# Fitting an antibody to the helices of CowN

A tyrosine on a helix of CowN, the N(2)-fixation sustaining protein from Chromatiaceae, lies where the heavy and light chains of a designed antibody Fv meet. Around it are other aromatic side chains, a loop of small residues and charges of both signs.

Target sequence: MSQAAVKIDRYITFEGIECDEQARRVLDCIRDCIEAPEASSWSAYFERKLDEITRMGQDELFVVGSQVNYIRALFEHHGHREGLDLLDRIEDECC

Starting antibody: VH: QVQLVQSGAEVKKPGASVKVSCKAFGYTFGDYLIHWVRQAPGQGLEWVGWISPKRGTTNYAQKFQGRVTMTRDTSISTAYMELSRLRSDDTAVYYCARPDDDDLGLAIWGQGTMVTVSS VL: DIQMTQSPSSVSASVGDRVTIACRASESVRDFLNWYQQRPGKAPQLLIYLASSLQSGVPSRFSGSGSGTDFTLTINSLQPEDFATYYCQQDRGDHLTFGGGTKLEIK

Co-folded model of the target and the binder:
């Protein structure tokens, strides 16, 4: 048994698990954009935000949901179609 | 307290160069772009460009390409803007500013540096 | 570069009035529109980001609206301290641009 059998709503439902995984995939797409040779003001903003998620233990789905407008701008700037599609799904299915 | 403190006023002749400094306090200097914005007397705000203190990369407004150079010294948390081949219409207050924590709006501004270009 | 046009260039109003200031972009900036207040002799101060989100510490009588190309700053119940110049600014493009400003004078 992992950790005392404490259940939380996100781990109880299949939908909650999928939304957390989709948020992680969006964060991976963000990393692709900010590591590209072409830098932008959006890249600098998200480099800091990703570092903050790790250092502060922030909820990844909450961060993605609260930053959708800026994340979309980053993906559009870099032509990241996979990221745009993932972001659309998160908005439709997880928010 | 988060703040940006700029160097003092400058008086220059046409054809000279000016270098304005902007020292950051109260936050991690490398984490935020530093923007430069100027305002001629009685006129509106005009964006000059930005520098990434972490990477040293820059982005300049087209109008200033070839005349502006932005640099930084991370060891003293200071950004610089140098404008060369000065003209009388470069007379302005020059501000440095950085974005907010959770958006790209320019929330923190320096006090401004007056640069006067006259014969 | 994306051009930002503000109107009116100046407005006179009385304490307690409702004032609106318009900002138009030459192409869509989506929601990436900020508003600043600048009092005489002072640096600009951020009021509103993402078209409609109030910066911390900004009174609720300020509100922003719009999306795409047309934006409005509204001040409900104008106060004496609201005498200032207001600027819109877009951060959608690679280069930031400001509107020409709107000077608000109290009658």
């Amino acid at each position: 048994m992992s950790q005392a059998a404490v259940k939380i709503d996100r781990y109880i439902t299949f939908e909650g698990i999928e939304c957390d995984e989709q948020a992680r995939r969006v964060l991976d797409c963000i990393r692709d954009c900010i590591e590209a040779p072409e830098a932008s003001s959006w890249s600098a903003y998200f480099e800091r935000k990703l570092d903050e998620i790790t250092r502060m233990g922030q909820d990844e789905l909450f961060v993605v949901g609260s930053q959708v407008n800026y994340i979309r701008a980053l993906f559009e700037h870099h032509g990241h179609r996979e990221g745009l599609d993932l972001l659309d799904r998160i908005e439709d299915e997880c928010c | 307290q988060v703040q940006l403190v700029q160097s003092g006023a400058e008086v220059k002749k046409p054809g000279a160069s000016v270098k304005v400094s902007c020292k950051a306090f109260g936050y991690t200097f490398g984490d935020y772009l530093i923007h430069w914005v100027r305002q001629a007397p009685g006129q509106g705000l005009e964006w000059v460009g930005w520098i990434s203190p972490k990477r040293g990369t820059t982005n300049y407004a087209q109008k200033f390409q070839g005349r502006v150079t932005m640099t930084r010294d991370t060891s003293i948390s200071t950004a610089y803007m140098e404008l060369s081949r000065l003209r009388s219409d470069d007379t302005a207050v020059y501000y440095c500013a950085r974005p907010d924590d959770d958006d790209l709006g320019l929330a923190i501004w320096g006090q401004g540096t007056m640069v006067t270009v006259s014969s | 570069d994306i051009q930002m046009t503000q109107s009116p260039s100046s407005v006179s109003a009385s304490v307690g009035d409702r004032v609106t200031i318009a900002c138009r972009a030459s192409e869509s900036v989506r929601d990436f529109l900020n508003w600043y207040q600048q009092r005489p002799g002072k640096a600009p101060q951020l009021l509103i980001y993402l078209a409609s989100s109030l910066q911390s510490g900004v009174p609720s009588r300020f509100s922003g609206s719009g999306s795409g190309t047309d934006f409005t700053l509204t001040i409900n119940s104008l106060q004496p301290e609201d005498f200032a110049t207001y600027y819109c600014q877009q951060d959608r493009g690679d280069h930031l641009t400001f509107g020409g400003g709107t000077k608000l004078e109290i009658k």

Every statement about binding here comes from a prediction, and the structures too are computed rather than measured. Residues are numbered sequentially along each chain, not by an antibody scheme. Antibody residues are marked heavy or light, and each candidate is made from the best design so far.

## Candidate 1

Asparagine in place of heavy Trp50, with valine in place of light Tyr49 — predicted call: far worse than the start. The tryptophan, in CDR-H2, rests against target Ser40 and Ser41, while the framework tyrosine has no steady contact with CowN. The mutant cannot be placed reliably on the target. Loss of the broad indole ring is a plausible cause, but the framework change may also contribute, and neither mutation is kept.

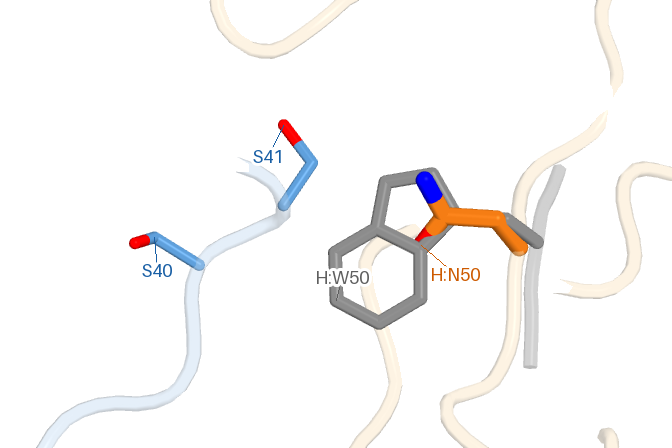
Asparagine in place of heavy Trp50 beside target Ser40 and Ser41, with the old side chain gray, the new one orange and target residues blue. Each close-up shows one of several predicted models, with close polar atoms joined by dashes; a bond that most other predictions lack is treated as absent in the text.

## Candidate 2

This variant has leucine in place of light Phe32; predicted affinity rises greatly relative to the start. In CDR-L1, the phenylalanine touches target Trp42, Asn69, Tyr70 and Ala73. Leucine keeps only Asn69 and Tyr70, but neighboring light Asp31 now lies against Asn69 and hydrogen-bonds to it. The smaller side chain may let the loop settle differently, though the contacts alone do not explain so large a gain. This becomes the best design so far.

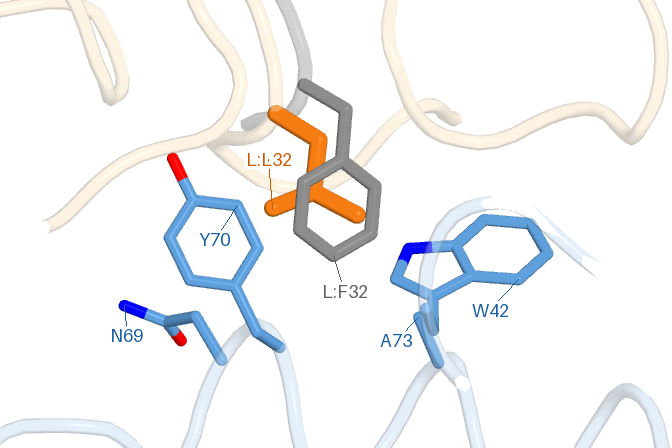
Leucine in place of light Phe32, with target Trp42, Asn69, Tyr70 and Ala73.

## Candidate 3

Isoleucine in place of heavy Trp50 is predicted to impair binding severely. Both side chains lie against target Ala39 and Ser40, but the surroundings shift. Heavy Arg55 loses its hydrogen bond to the backbone of target Ile34, and light Leu32 trades target Asn69 for Trp42. New contacts, including a bond from heavy Asn59 to the target Ala39 backbone, evidently do not compensate. The flat indole may seat the antibody as a small branched group cannot. Tryptophan stays.

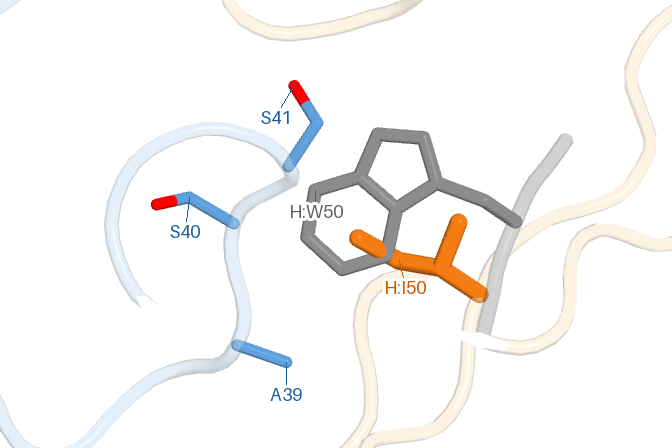
Isoleucine in place of heavy Trp50, with target Ala39, Ser40 and Ser41.

## Candidate 4

Glycine in place of light Leu50, with arginine in place of light Asp94 — predicted call: about the same. Glycine gives up the CDR-L2 contact with target Asn69 and Tyr70. In CDR-L3, where aspartate only grazes target Trp42 and His77, arginine leans on His77 and hydrogen-bonds to it. A loss and a gain may cancel, or both may be small. The pair is not carried forward.

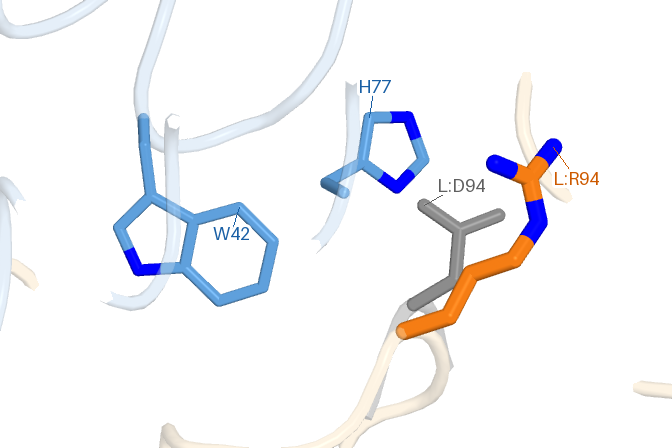
Arginine in place of light Asp94, with target Trp42 and His77.

## Candidate 5

The antibody receives glutamate in place of heavy Asp31; predicted affinity roughly matches the best design so far. Either acid in this CDR-H1 position rests against target Arg48. The longer one also approaches the like charge of target Asp51, while heavy Lys54 gains contact with target Glu47. Extra reach seems to bring no net benefit, and aspartate remains.

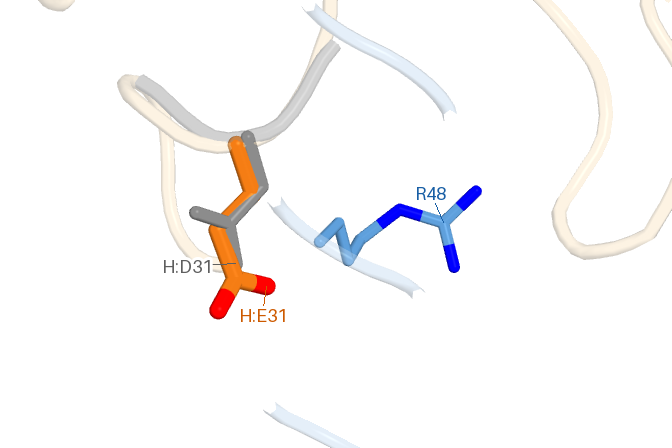
Glutamate in place of heavy Asp31, beside target Arg48.

## Candidate 6

Lysine in place of heavy Asp31 is expected to weaken binding greatly. Where aspartate lies against target Arg48, lysine would set one positive charge beside another, and no dependable arrangement of the complex emerges. Repulsion is a reasonable inference, given that glutamate is tolerated. The mutation is dropped.

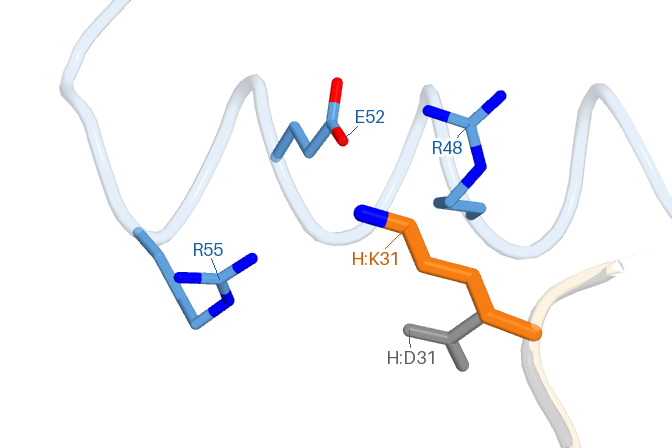
Lysine in place of heavy Asp31, laid onto the earlier design's pose, with target Arg48, Glu52 and Arg55.

## Candidate 7

Arginine in place of heavy Asp102, with aspartate in place of heavy Leu104 — predicted call: far worse. Both positions belong to CDR-H3. Heavy Asp102 forms a salt bridge with target Lys49 and a backbone hydrogen bond to Tyr45. Heavy Leu104 nestles among target Trp42, Tyr45 and Tyr70, with a backbone bond to Tyr70.

The mutant has no trustworthy bound structure. It would bring a positive charge toward a lysine and push an acid among aromatic rings, where shedding water is costly. Either could explain the result, and both mutations are discarded.

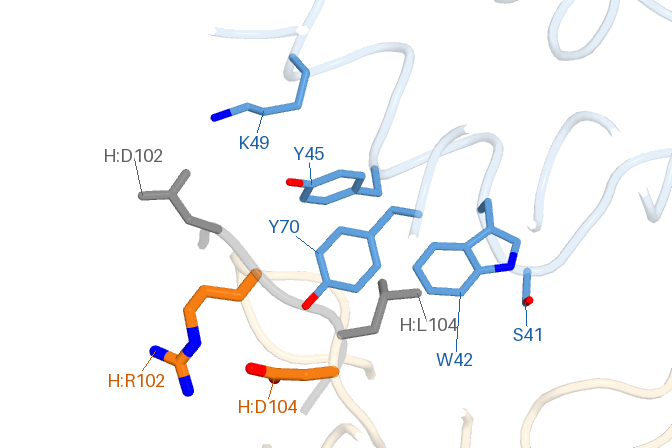
Aspartate in place of heavy Leu104 and arginine in place of heavy Asp102, with target Ser41, Trp42, Tyr45, Lys49 and Tyr70.

## Candidate 8

This variant carries leucine in place of light Asp31; computed affinity is about level with the best design so far. Aspartate touches and hydrogen-bonds to target Asn69, whereas leucine only brushes it. That bond therefore seems dispensable, which argues against its being the whole explanation for candidate 2. Aspartate is retained.

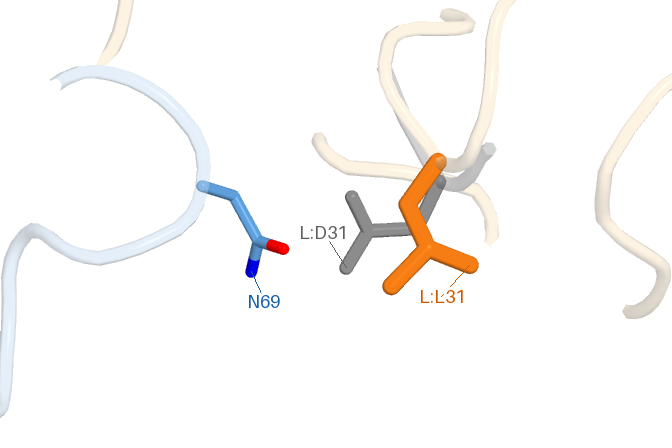
Leucine in place of light Asp31, beside target Asn69.

## Candidate 9

Asparagine in place of heavy Asp103 is predicted to improve binding. This CDR-H3 residue lies against target Tyr70 before and after, so the contacts do not explain the gain. An amide has nearly the shape of the acid without its charge, and may be easier to shelter beside an aromatic ring in an already acidic loop. The mutation joins the best design so far.

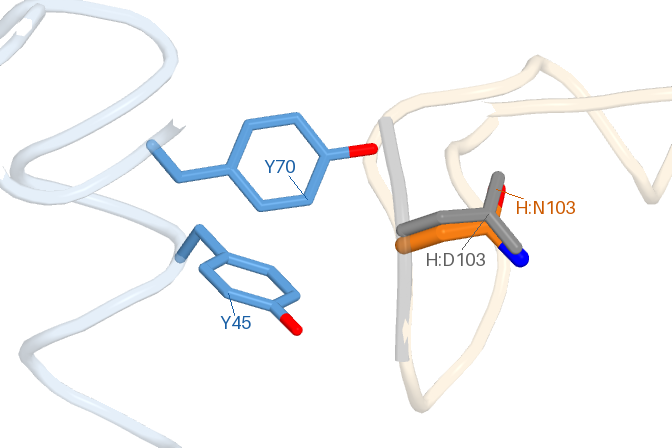
Asparagine in place of heavy Asp103, with target Tyr45 and Tyr70.

## Candidate 10

Phenylalanine in place of both heavy Trp50 and light Leu50 — predicted call: worse. The heavy position still meets target Ala39 and Ser40, and the light position still meets target Tyr70, leaving no obvious cause among the contacts. A smaller ring may replace the indole poorly, in keeping with candidate 3, or the bulkier light residue may fit less well. Neither is adopted.

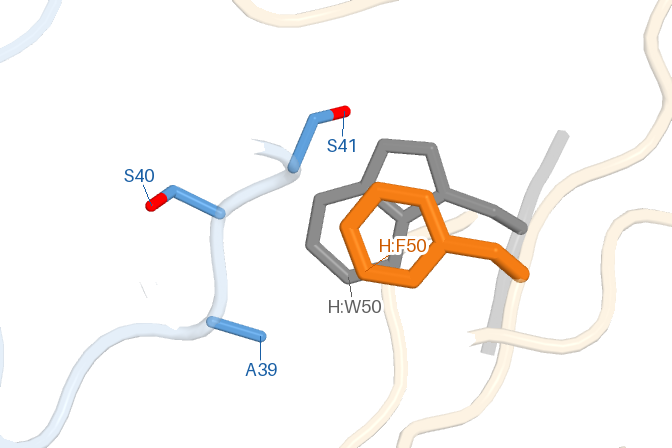
Phenylalanine in place of heavy Trp50, with target Ala39, Ser40 and Ser41.

## Candidate 11

The antibody takes isoleucine in place of heavy Thr57; modelled affinity stays close to that of the best design so far. In CDR-H2, threonine skims target Ala39, and isoleucine makes fuller contact. A little more nonpolar surface against this loop appears to be worth little, so threonine stays.

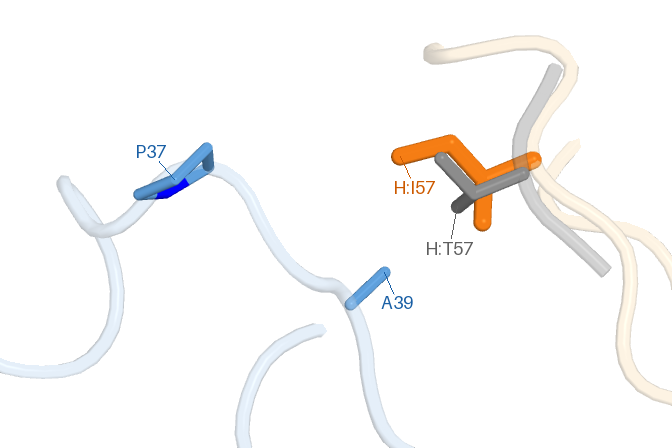
Isoleucine in place of heavy Thr57, with target Pro37 and Ala39.

## Candidate 12

Leucine in place of heavy Asn103, with phenylalanine in place of light Asp91, is expected to impair binding greatly. Asparagine's contact with target Tyr70 gives way to glancing touches on Tyr45 and Tyr70. In CDR-L3, where aspartate hardly reaches target Trp42, phenylalanine presses against Trp42 and Tyr70. Light Leu32 also gains target Trp42, and light Asp94 bonds to the target Ser41 backbone.

Added contacts need not mean a better fit. The new hydrophobic groups may crowd the aromatic patch, although their effects cannot be separated. Both are set aside.

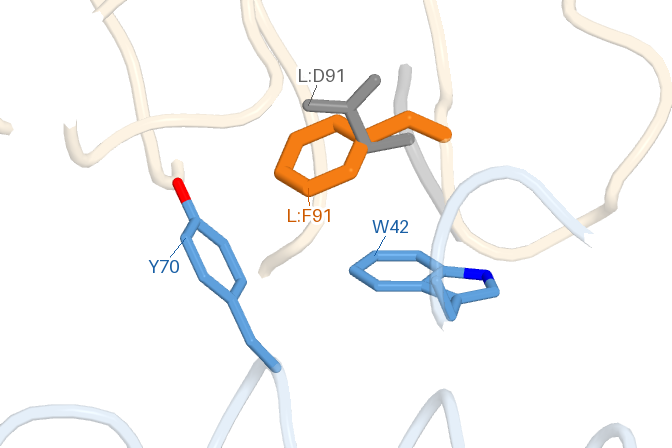
Phenylalanine in place of light Asp91, with target Trp42 and Tyr70.

## Candidate 13

Tryptophan in place of heavy Arg55, with glutamate in place of heavy Asp102 — predicted call: worse. The CDR-H2 arginine hydrogen-bonds to the target backbone at Ile34 and Ala36 and forms a salt bridge with Glu47; tryptophan offers only a hydrogen bond to Glu47. Glutamate reproduces aspartate's interactions with target Tyr45 and Lys49, and its nearness to Glu52. Suspicion thus falls on losing the arginine, though that mutation is not tested alone. Neither is kept.

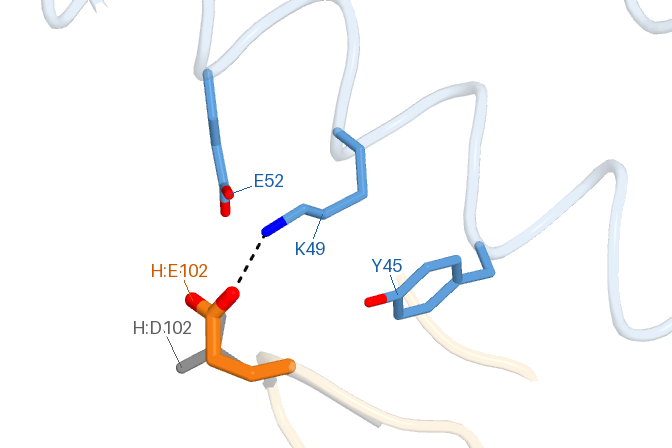
Glutamate in place of heavy Asp102, with target Tyr45, Lys49 and Glu52.

## Candidate 14

This variant has valine in place of heavy Asp102; predicted affinity is about equal to that of the best design so far. The backbone bond to target Tyr45 survives. The salt bridge to target Lys49 disappears, but so does the close approach to negatively charged Glu52, and these changes may offset each other. Aspartate is carried forward, although its charge appears unnecessary.

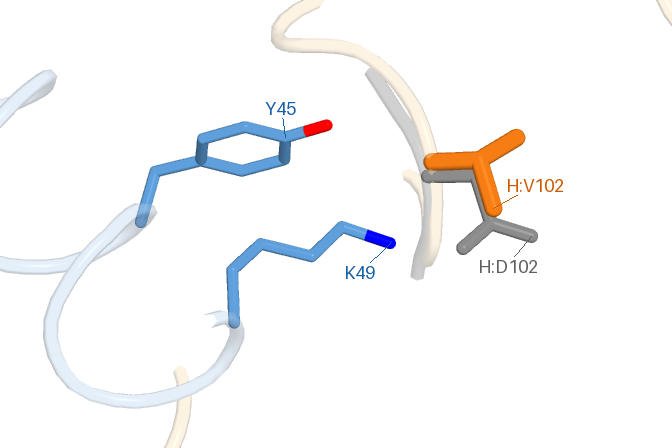
Valine in place of heavy Asp102, with target Tyr45 and Lys49.

## Candidate 15

Tyrosine in place of light Leu32 probably makes little difference to predicted binding. It keeps target Asn69 and Tyr70, reaches Ala73 and hydrogen-bonds to the Asn69 backbone. Meanwhile light Asp31 loses its bond to target Asn69, and light Arg30 no longer rests on target Arg72. Since tyrosine is tolerated, ring size alone cannot explain phenylalanine's poorer showing here; the added polar bond may compensate for the bulk. Leucine remains.

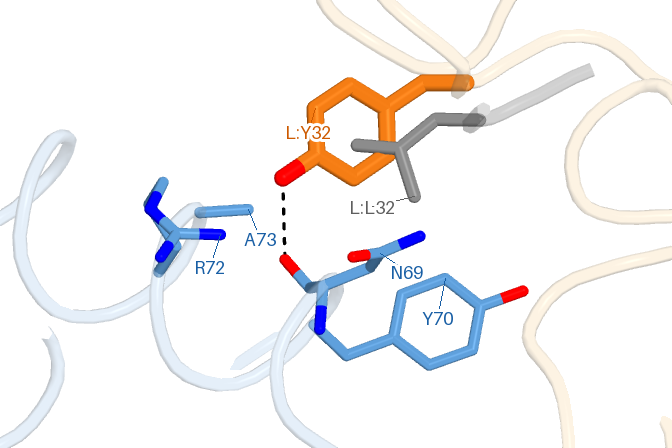
Tyrosine in place of light Leu32, with target Asn69, Tyr70, Arg72 and Ala73.

## Candidate 16

Phenylalanine in place of heavy Leu33 — predicted call: far worse. This CDR-H1 leucine sits against target Ser41 and Ala44. The ring keeps both and adds Ser40, while heavy Trp50 gains target Ser41, so no lost contact explains the drop. Such small target residues let the antibody approach closely, and a rigid ring may demand too much room. The mutation is rejected.

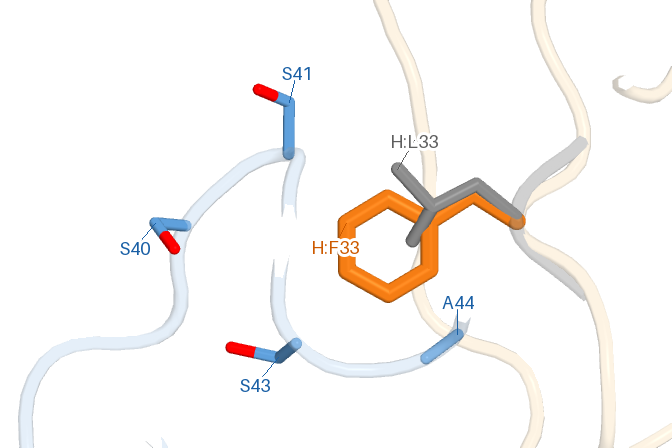
Phenylalanine in place of heavy Leu33, with target Ser40, Ser41, Ser43 and Ala44.

## Candidate 17

The antibody carries serine in place of heavy Asp31 and tyrosine in place of light Arg30; predicted affinity increases relative to the best design so far. Serine stays against target Arg48 and adds a backbone hydrogen bond to it. In CDR-L1, arginine forms a salt bridge with target Glu76 but lies against the like charge of Arg72. Tyrosine removes that conflict, hydrogen-bonds to Glu76 and spreads across Asn69, Arg72 and Glu76.

Elsewhere, heavy Trp50 gains contact and a hydrogen bond with target Ser41, and heavy Arg55 meets target Ala39. Either mutation could supply the benefit, and both are carried forward.

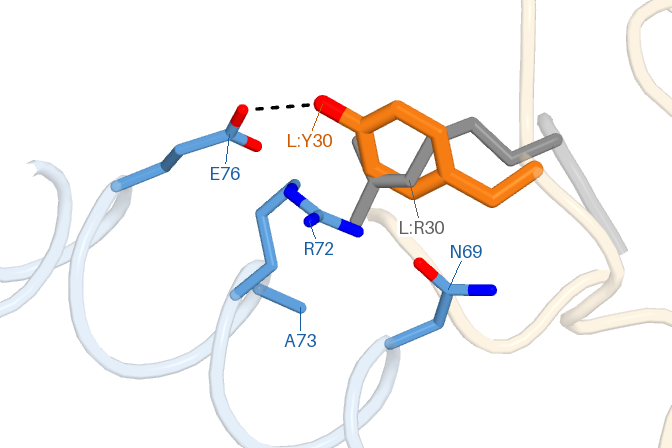
Tyrosine in place of light Arg30, with target Asn69, Arg72, Ala73 and Glu76.

## Candidate 18

Valine in place of heavy Leu33, with threonine in place of light Gly93, is expected to leave binding much the same. Valine keeps target Ser41 but loses Ala44. In CDR-L3, glycine grazes target Ser41 and Trp42, and threonine grazes only Trp42. Hydrogen bonds from heavy Trp50 and light Asp94 to target Ser41 are lost, as is that from heavy Thr57 to the target Ala39 backbone. The contacts do not show why this costs so little. Neither mutation is retained.

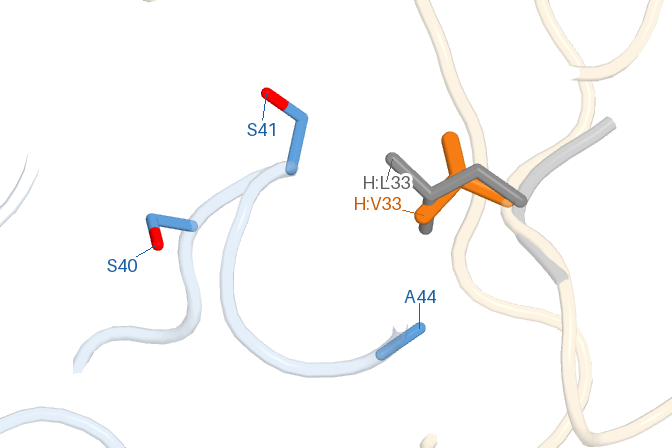
Valine in place of heavy Leu33, with target Ser40, Ser41 and Ala44.

## The resulting design

Candidate 17 is the best overall, with a confidently modelled interface and far better predicted binding than the start. It combines leucine in place of light Phe32, asparagine in place of heavy Asp103, serine in place of heavy Asp31 and tyrosine in place of light Arg30.

Final antibody: VH: QVQLVQSGAEVKKPGASVKVSCKAFGYTFGSYLIHWVRQAPGQGLEWVGWISPKRGTTNYAQKFQGRVTMTRDTSISTAYMELSRLRSDDTAVYYCARPDDDNLGLAIWGQGTMVTVSS VL: DIQMTQSPSSVSASVGDRVTIACRASESVYDLLNWYQQRPGKAPQLLIYLASSLQSGVPSRFSGSGSGTDFTLTINSLQPEDFATYYCQQDRGDHLTFGGGTKLEIK

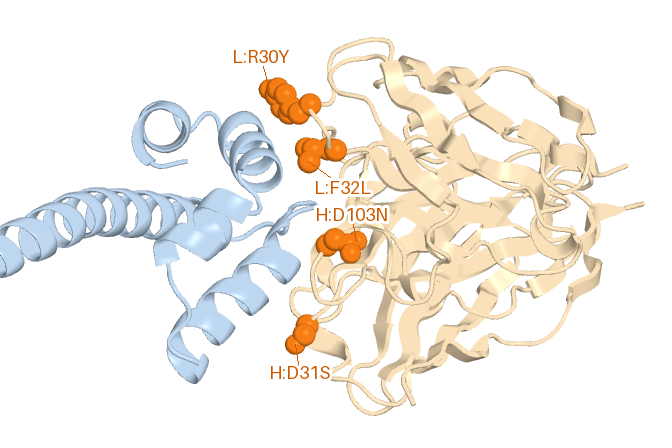
The whole final complex, with the target pale blue, the antibody pale orange and side chains that differ from the start as orange spheres.

## What CowN wants from a binder

At the aromatic patch of target Trp42, Tyr45 and Tyr70, the predictions favor uncharged side chains of moderate size: leucine at heavy 104, asparagine at heavy 103 and leucine at light 32, where the larger tyrosine serves about equally. The case for heavy Leu104 rests on its contacts and a paired mutation.

Along target Ala39 to Ala44, they favor tryptophan at heavy 50 beside a compact aliphatic residue at heavy 33. Heavy Arg55 appears worth keeping for its reach to target Glu47 and the nearby backbone. Serine at heavy 31, facing target Arg48, and tyrosine at light 30, facing target Arg72 and Glu76, are favored as a pair. Heavy 57, heavy 102 and light 31 each tolerate a nonpolar replacement without gaining from it.

The predictions disfavor a positive charge facing target Arg48, a smaller substitute for heavy Trp50, and phenylalanine at heavy 33 or light 32. Less certainly, because the evidence comes from paired mutations, they also argue against an acid at heavy 104 and against crowding the aromatic patch with more hydrophobic bulk.